# Design review: a minibinder against TsaE

The target was the tRNA threonylcarbamoyladenosine biosynthesis protein TsaE from Pseudomonadota.

Target sequence: MIDLIGEEKMLAFAGQCSSVFANAVIDGGLIFLEGDLGAGKTTFSRGLMRGFGHVGPVKSPTYTLVETYDVLTSQQEASQLTVCHFDLYRLGDPEELEFMGIRDYLESGHLCLMEWADKGLGLLPAADLVLSITDIEDGRQLTWQAGTEKGQLWCEQLNQIEV

Starting binder sequence: MTPSYQELLRAMREIFRYGLLPPAERRALSRKYAVVMQAYYADPGEPAMRMVRALLREARRIVREKKREKGIQ

Predicted structure:
């Protein structure tokens, strides 16, 4: 886990996470981003996308359910990665994910970053990684838990980040 | 959630669970569903509800026609 004092530290940590998650160019990945409303999930997402070199706004896609970003990885071979940012806050029924084609997103080798994933309970596979953001006295605390072998490799790298 | 939304869920569920459409047609239906539901999530007023009802009619037609082709009454 890590304690992040202020928005600048959150953005810096999230930016370094882009190097950790860059190997998703090989076979994708699924990350659940957990936290209460206002916990900093969007700030983390913005920092991550900036780390991938994205220029422009990053907002949670609360009404669109998904936004996609085509980015270049920081790997030695410049490779294109699609990042799919989901926000399931407004989802009325988990089966709607299937009707909207979630399987296509998950099976296309994309890095999927998902807010409010509990709204899709029963239709989502286990995430490779769960990132949890909670309030602390002077900032935010991030914790991470692997759900797969890929997620365990990510956790080992996340444990080495200092900001 | 409105009655038309619940009826749409039931029709979509039948189409997807029984594989009533080829993949290309299924993806086209999914794109329509996403557009309609984005409007519904943003504002479930009458304009969005007209879109929901129109998609519901299309989904019900698909179910009826595909069940007839398979001999299901």
């Amino acid at each position: 886990m890590i304690d992040l004092i202020g928005e600048e530290k959150m953005l810096a940590f999230a930016g370094q996470c882009s190097s950790v998650f860059a190997n998703a160019v090989i076979d994708g990945g699924l990350i659940f981003l957990e936290g209460d409303l206002g916990a900093g999930k969007t700030t983390f997402s913005r920092g991550l996308m900036r780390g991938f070199g994205h220029v422009g706004p990053v907002k949670s896609p609360t009404y669109t359910l998904v936004e996609t970003y085509d980015v270049l990885t920081s790997q030695q071979e410049a490779s294109q990665l699609t990042v799919c940012h989901f926000d399931l806050y407004r989802l009325g029924d988990p089966e709607e994910l299937e009707f909207m084609g979630i399987r296509d997103y998950l099976e296309s080798g994309h890095l999927c970053l998902m807010e409010w994933a509990d709204k899709g309970l029963g239709l989502l596979p286990a995430a490779d990684l769960v990132l949890s953001i909670t309030d602390i006295e002077d900032g935010r605390q991030l914790t991470w838990q692997a759900g797969t072998e890929k997620g365990q490799l990510w956790c080992e790298q996340l444990n080495q980040i200092e900001v | 959630m409105t009655p038309s939304y619940q009826e749409l869920l039931r029709a979509m569920r039948e189409i997807f669970r029984y594989g009533l459409l080829p993949p290309a047609e299924r993806r086209a239906l999914s794109r329509k569903y996403a557009v309609v539901m984005q409007a519904y999530y943003a504002d479930p007023g009458e304009p969005a509800m007209r879109m929901v009802r129109a998609l519901l009619r299309e989904a019900r037609r698909i179910v009826r026609e595909k069940k007839r082709e398979k001999g299901i009454q």

All structures and binding outcomes here were predicted by a model, and none was measured experimentally.

## 1. R60L

The first mutant replaced Arg60, in the binder's third helix, with leucine. The arginine had no consistent contact with the target. Predicted binding was essentially unchanged, and the starting design remained the template. Leu60 also stayed clear of the target, which probably explains why losing the charge mattered little.

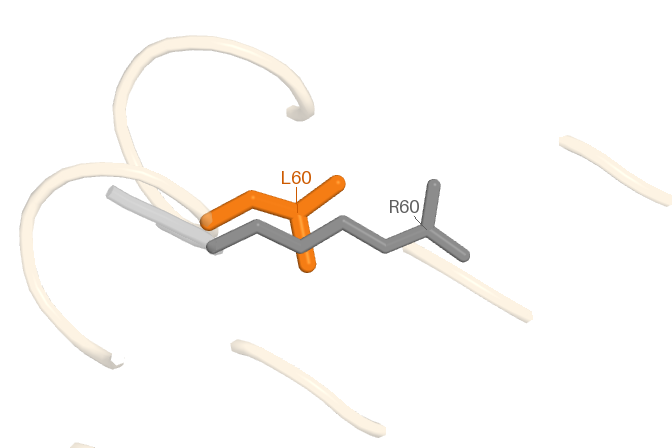
R60L, with the old side chain gray and the new one orange; target residues, blue in the close-ups, are too distant to appear here. Here and below, any dashes link polar atoms that lie close in one sampled model; the description keeps to bonds found in a majority of the models.

## 2. F16L

Phe16, in the binder's first helix, rested against target Glu98 and Phe99 and was changed to leucine. By the model, the mutant was about as likely to bind as the template, and it was not kept.

Leu16 touched the same residues, suggesting that a smaller hydrophobic side chain could do the ring's job. Elsewhere, binder Met37 gained packing against target Leu65 and Glu96, and binder Tyr41 against that same glutamate, while binder Arg17 lost its salt bridge to target Glu95.

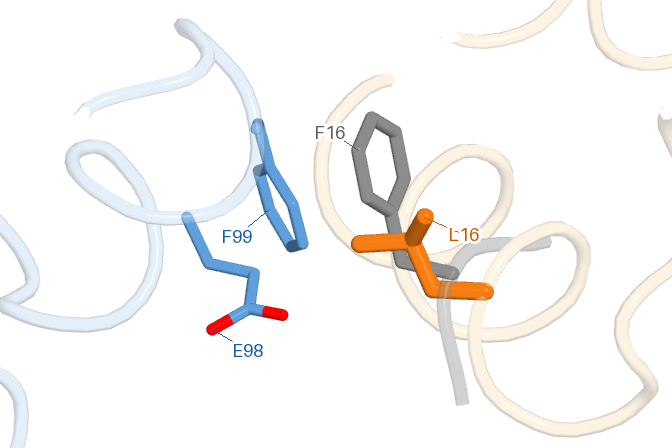
F16L beside target Glu98 and Phe99.

## 3. Y33K

Lysine replaced Tyr33 in the binder's second helix. The tyrosine hydrogen-bonded to target Glu96 and lay against Glu96, Phe99 and Met100. The edit was predicted to diminish binding sharply and was dropped.

The model could not place this mutant reliably. Although lysine can pair with glutamate, its flexible chain was probably a poor substitute for a broad ring covering the target's hydrophobic side chains.

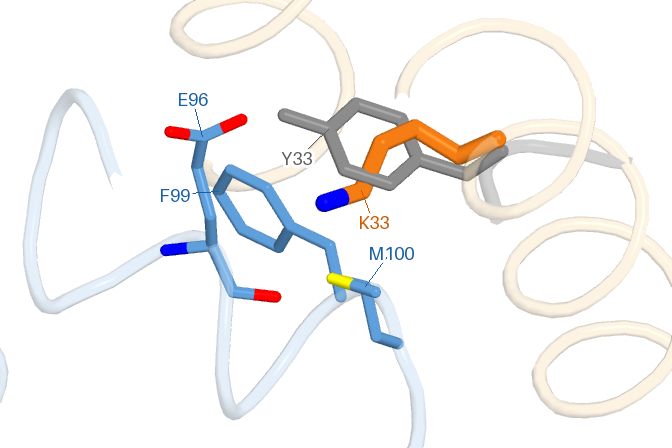
Y33K laid onto the template's pose, with target Glu96, Phe99 and Met100.

## 4. R17K

Arg17, in the binder's first helix, formed a salt bridge with target Glu95 and was exchanged for lysine. The likelihood of binding hardly moved in the model, so the template stood. Lys17 made no lasting contact with the target. As with F16L, the bridge appeared dispensable, perhaps because binder Arg13 also paired with that glutamate.

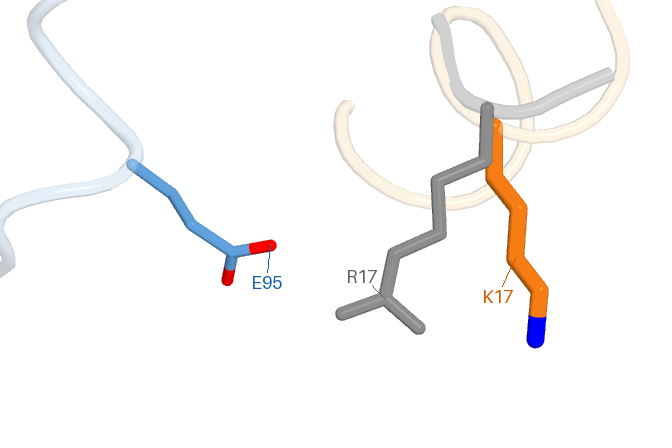
R17K with target Glu95.

## 5. L9W

This mutant put tryptophan in place of Leu9, which sat on the binder's first helix against target Asp93, Glu96 and Phe99. By the model it was far less likely to bind, and leucine was retained. No dependable binding arrangement emerged. The large indole ring may not have fitted the space that leucine occupied.

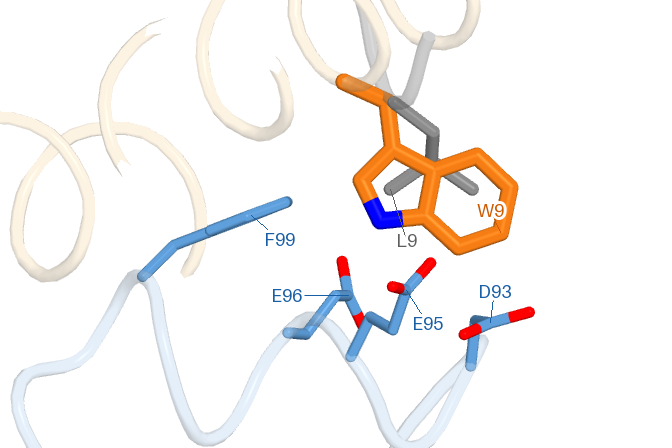
L9W among target Asp93, Glu95, Glu96 and Phe99.

## 6. Y5R

Tyr5, early in the binder's first helix, leaned on target Glu96 and hydrogen-bonded to it. Changing it to arginine left predicted binding about level, and the edit was not adopted.

Arg5 formed a salt bridge with the same glutamate, so one polar interaction seemingly stood in for another. Binder Ala34 also came against target Met100, while binder Arg17 lost its bridge to target Glu95 and binder Tyr41 its packing with target Arg90.

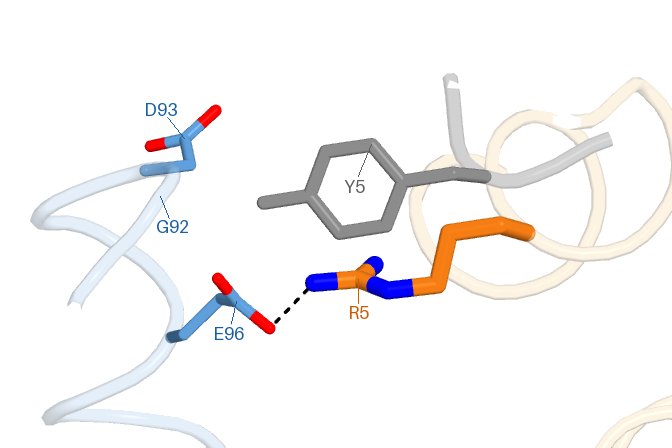
Y5R near target Gly92, Asp93 and Glu96.

## 7. L9F and F16L

Two edits were combined in the binder's first helix. Leu9, which touched target Asp93, Glu96 and Phe99, became phenylalanine, and binder Phe16, which touched target Glu98 and Phe99, became leucine. Together they were predicted to diminish binding greatly, and neither was carried forward.

The modelled complex was too uncertain to yield contacts. Because F16L alone had been tolerated, the bulkier ring at position 9 was the likelier cause, in line with L9W, though an effect of the combination could not be excluded.

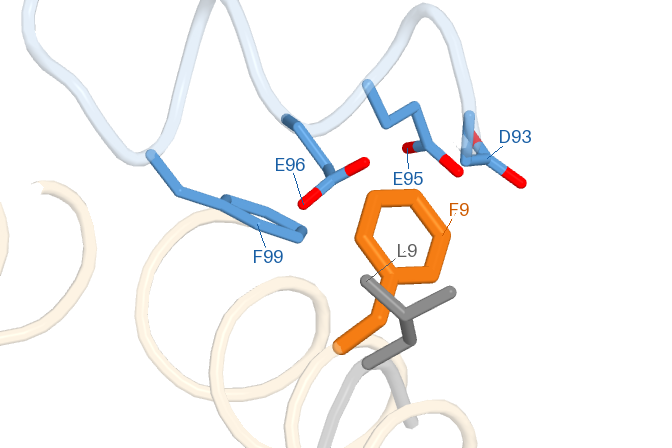
L9F laid onto the template's pose, with target Asp93, Glu95, Glu96 and Phe99.

## 8. L9Q

Binder Leu9, lying against target Asp93, Glu96 and Phe99, was next changed to glutamine, a polar residue of similar size. The model rated this mutant much less likely to bind, and it was set aside.

Gln9 still touched target Glu96 and Phe99 but no longer Asp93, and binder Tyr33 lost its hydrogen bond to target Glu96. Burying an amide beside a phenyl ring was probably costly. Taken with the aromatic edits, this suggested that position 9 needed both moderate size and a nonpolar surface.

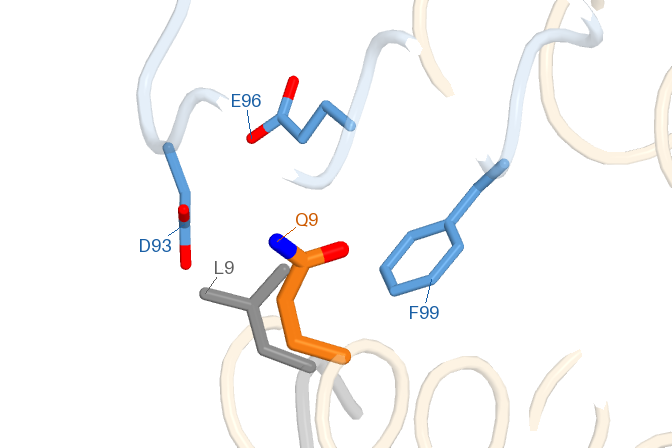
L9Q with target Asp93, Glu96 and Phe99.

## 9. S30F

Ser30, in the binder's second helix, hydrogen-bonded to the backbone of target Phe99 and touched Met100. Substituting phenylalanine was predicted to diminish binding severely, so the template was unchanged. The model found no convincing placement for the mutant. Phenylalanine's side chain could not supply the hydrogen bond, and its rigid ring may have crowded the target's backbone.

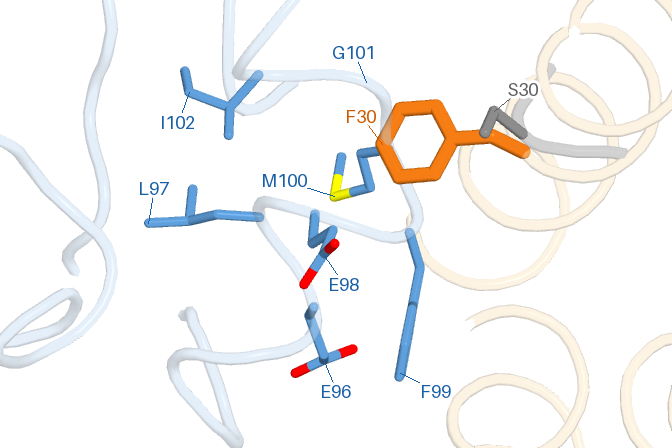
S30F laid onto the template's pose, with target residues Glu96 through Ile102.

## 10. Y33R

Arginine replaced binder Tyr33, which hydrogen-bonded to target Glu96 and covered Glu96, Phe99 and Met100. The mutant was less likely to bind, by the model, and was discarded.

The binder docked differently. Arg33 touched target Met100, hydrogen-bonded to its backbone and formed a salt bridge with target Asp104. These interactions apparently did not make up for the tyrosine's hold on target Glu96 and Phe99.

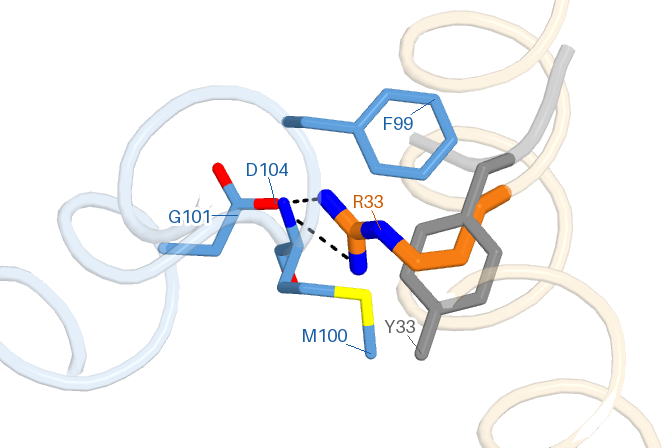
Y33R with the template laid onto the mutant's pose, showing target Phe99, Met100, Gly101 and Asp104.

## 11. R27K and V52I

Arg27, in the binder's second helix, only grazed target Asp104 and became lysine. Val52, in the binder's third helix, had no persistent target contact and became isoleucine. The pair was predicted to boost binding, and both edits entered the template.

Lys27 likewise just brushed target Asp104, and binder Ile52 remained off the interface. The new contact was between binder Tyr41 and target Tyr63. A subtle adjustment of the helices was possible, but the edited residues' contacts did not explain the gain, and neither edit could be credited alone.

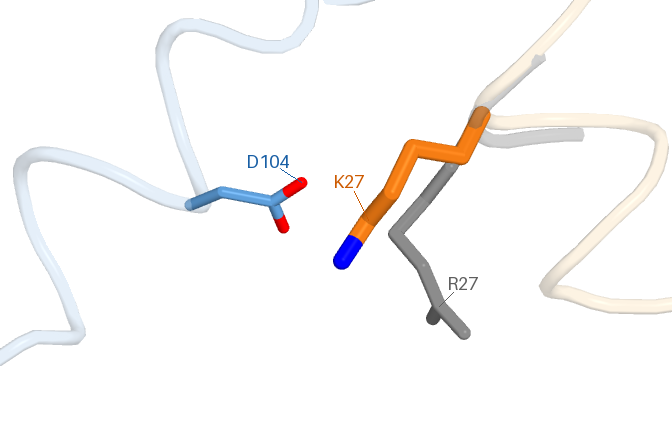
R27K near target Asp104.

## 12. S30Q

Binder Ser30, which bonded to the backbone of target Phe99 and touched Met100, was changed to glutamine. By the model, this made the design more likely to bind, and the mutant became the template.

Gln30 hydrogen-bonded to the backbone of target Glu98 and lay against Phe99. Unlike phenylalanine, glutamine probably added packing surface while remaining flexible and polar enough to engage the backbone.

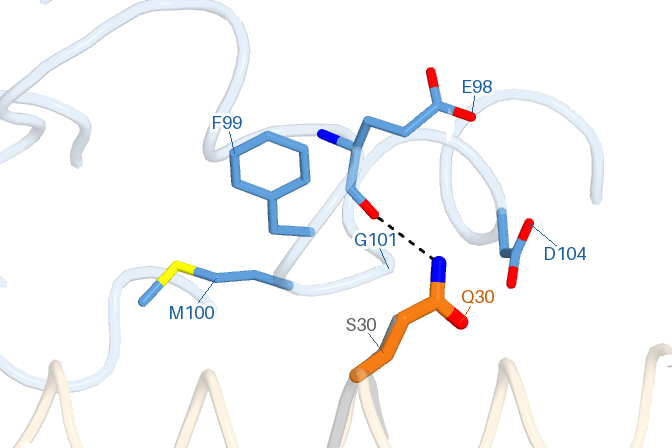
S30Q with target Glu98, Phe99, Met100, Gly101 and Asp104.

## 13. R13N

Arg13, in the binder's first helix, formed salt bridges with target Asp93 and Glu95 and rested against Glu95 and Phe99. Its replacement with asparagine was predicted to diminish binding steeply, and arginine stayed.

The mutant's position on the target was uncertain. Short, neutral asparagine presumably lacked both the reach and the charge to engage this acidic patch. Binder Arg13 thus appeared more important than Arg17, whose bridge had been expendable.

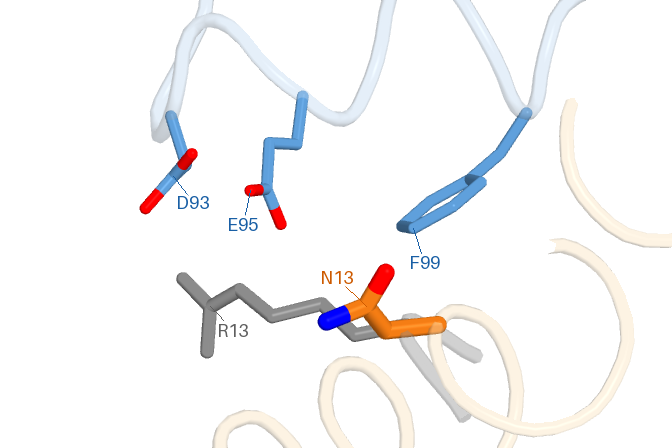
R13N beside target Asp93, Glu95 and Phe99.

## 14. Q30Y

Tyrosine took the place of binder Gln30, which bonded to the backbone of target Glu98 and contacted Phe99. Binding became far less likely, by the model, and glutamine was kept.

Tyr30 touched both residues but made no hydrogen bond. Binder Leu9 also lost contact with target Asp93, and binder Tyr33 lost its packing against target Glu96 and Met100. As with S30F, a ring seemed to fit poorly here, in this case disturbing neighboring contacts.

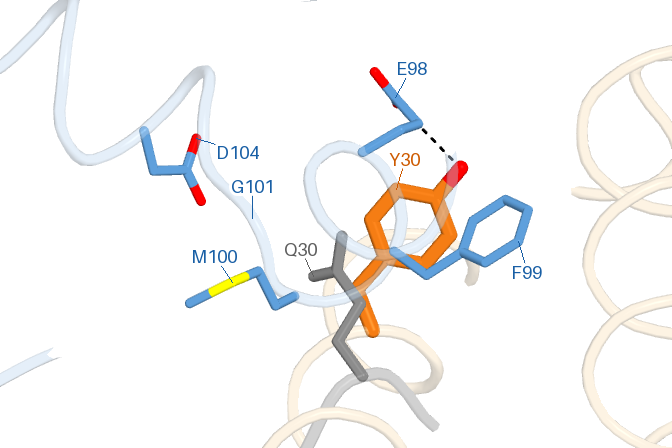
Q30Y with target Glu98, Phe99, Met100, Gly101 and Asp104.

## 15. Y33H

Binder Tyr33, still bonded to target Glu96 and spread across Glu96, Phe99 and Met100, was changed to histidine. The model predicted that this would diminish binding, and the template kept its tyrosine.

His33 touched only target Phe99. Binder Met37 gained contacts with target Leu65 and Glu96, and binder Tyr41 bonded to the backbone of target Gly92. However, binder Leu9 parted from target Asp93, and binder Tyr41 and Ala42 from target Tyr63. The smaller ring probably could not combine tyrosine's coverage and hydrogen bond, just as lysine and arginine apparently could not.

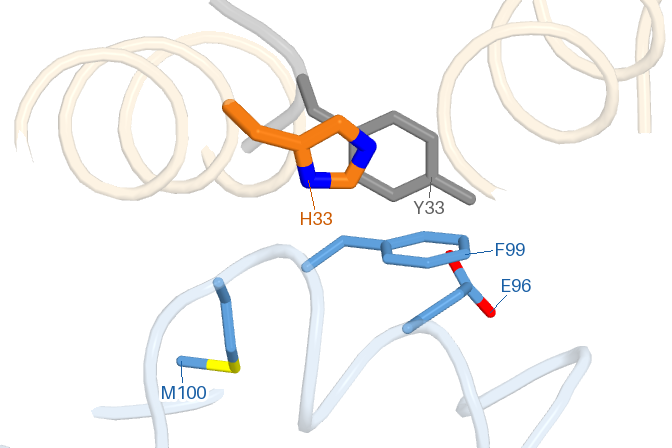
Y33H beside target Glu96, Phe99 and Met100.

## 16. Y41W

Tyr41, in the binder's second helix, contacted target Tyr63, Leu65, Arg90 and Met100 and hydrogen-bonded to Glu96. Exchanging it for tryptophan was predicted to boost binding, and the edit joined the template.

Trp41 kept those packing partners, added target Leu91 and hydrogen-bonded to the backbone of target Arg90. The broader ring likely filled this site more fully, outweighing the lost bond to target Glu96 and the lost contact between binder Ala42 and target Tyr63.

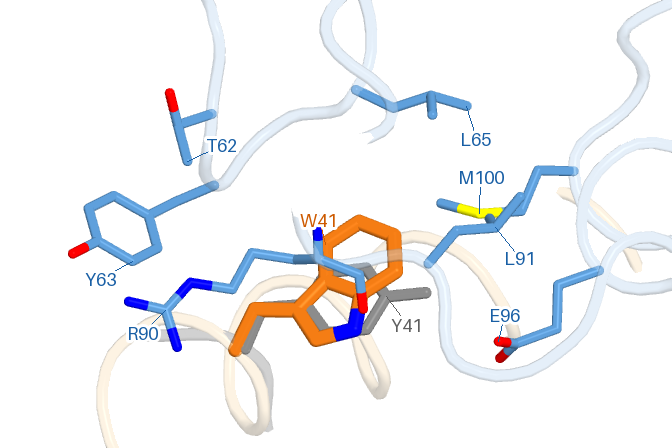
Y41W among target Thr62, Tyr63, Leu65, Arg90, Leu91, Glu96 and Met100.

## The resulting design

The best design was mutant 16, carrying R27K, S30Q, Y41W and V52I. By the model it was far more likely to bind than the starting design, and its interface was predicted with confidence.

Final binder sequence: MTPSYQELLRAMREIFRYGLLPPAERKALQRKYAVVMQAYWADPGEPAMRMIRALLREARRIVREKKREKGIQ

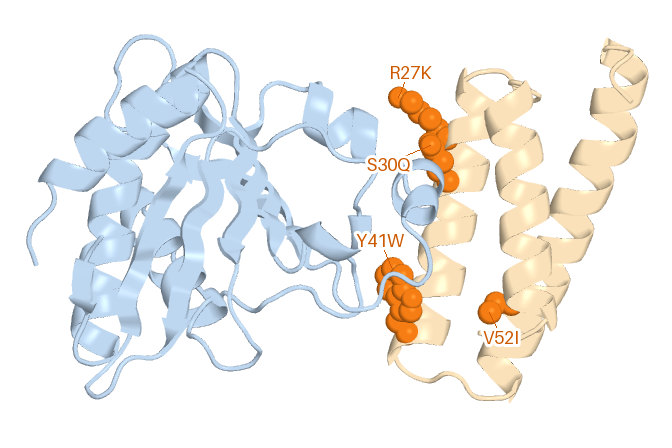
The whole final complex, with the target pale blue, the binder pale orange and the side chains that differ from the start as orange spheres.

## What TsaE wants from a binder

The predictions favored a binder whose first two helices covered target Phe99 and Met100 while offering polar partners to target Glu95 and Glu96. On the binder's first helix, that meant a medium-sized nonpolar leucine at position 9 and a long, positive arginine at 13, supported by hydrophobic packing from Met12 and Phe16.

On the binder's second helix, they favored tyrosine at 33 for both packing and hydrogen bonding, a flexible glutamine at 30 to reach the target's backbone, and tryptophan at 41 against the loops bearing target Tyr63 and Arg90. Binder Gln38 bonded to the backbone of target Thr64 but was never varied.

Binder positions 5, 16, 17 and 60 each tolerated the one substitution tried, and R27K and V52I were tested only together. The predictions argued against aromatic or polar residues at 9, a short neutral residue at 13, aromatic rings at 30, and lysine, arginine or histidine at 33.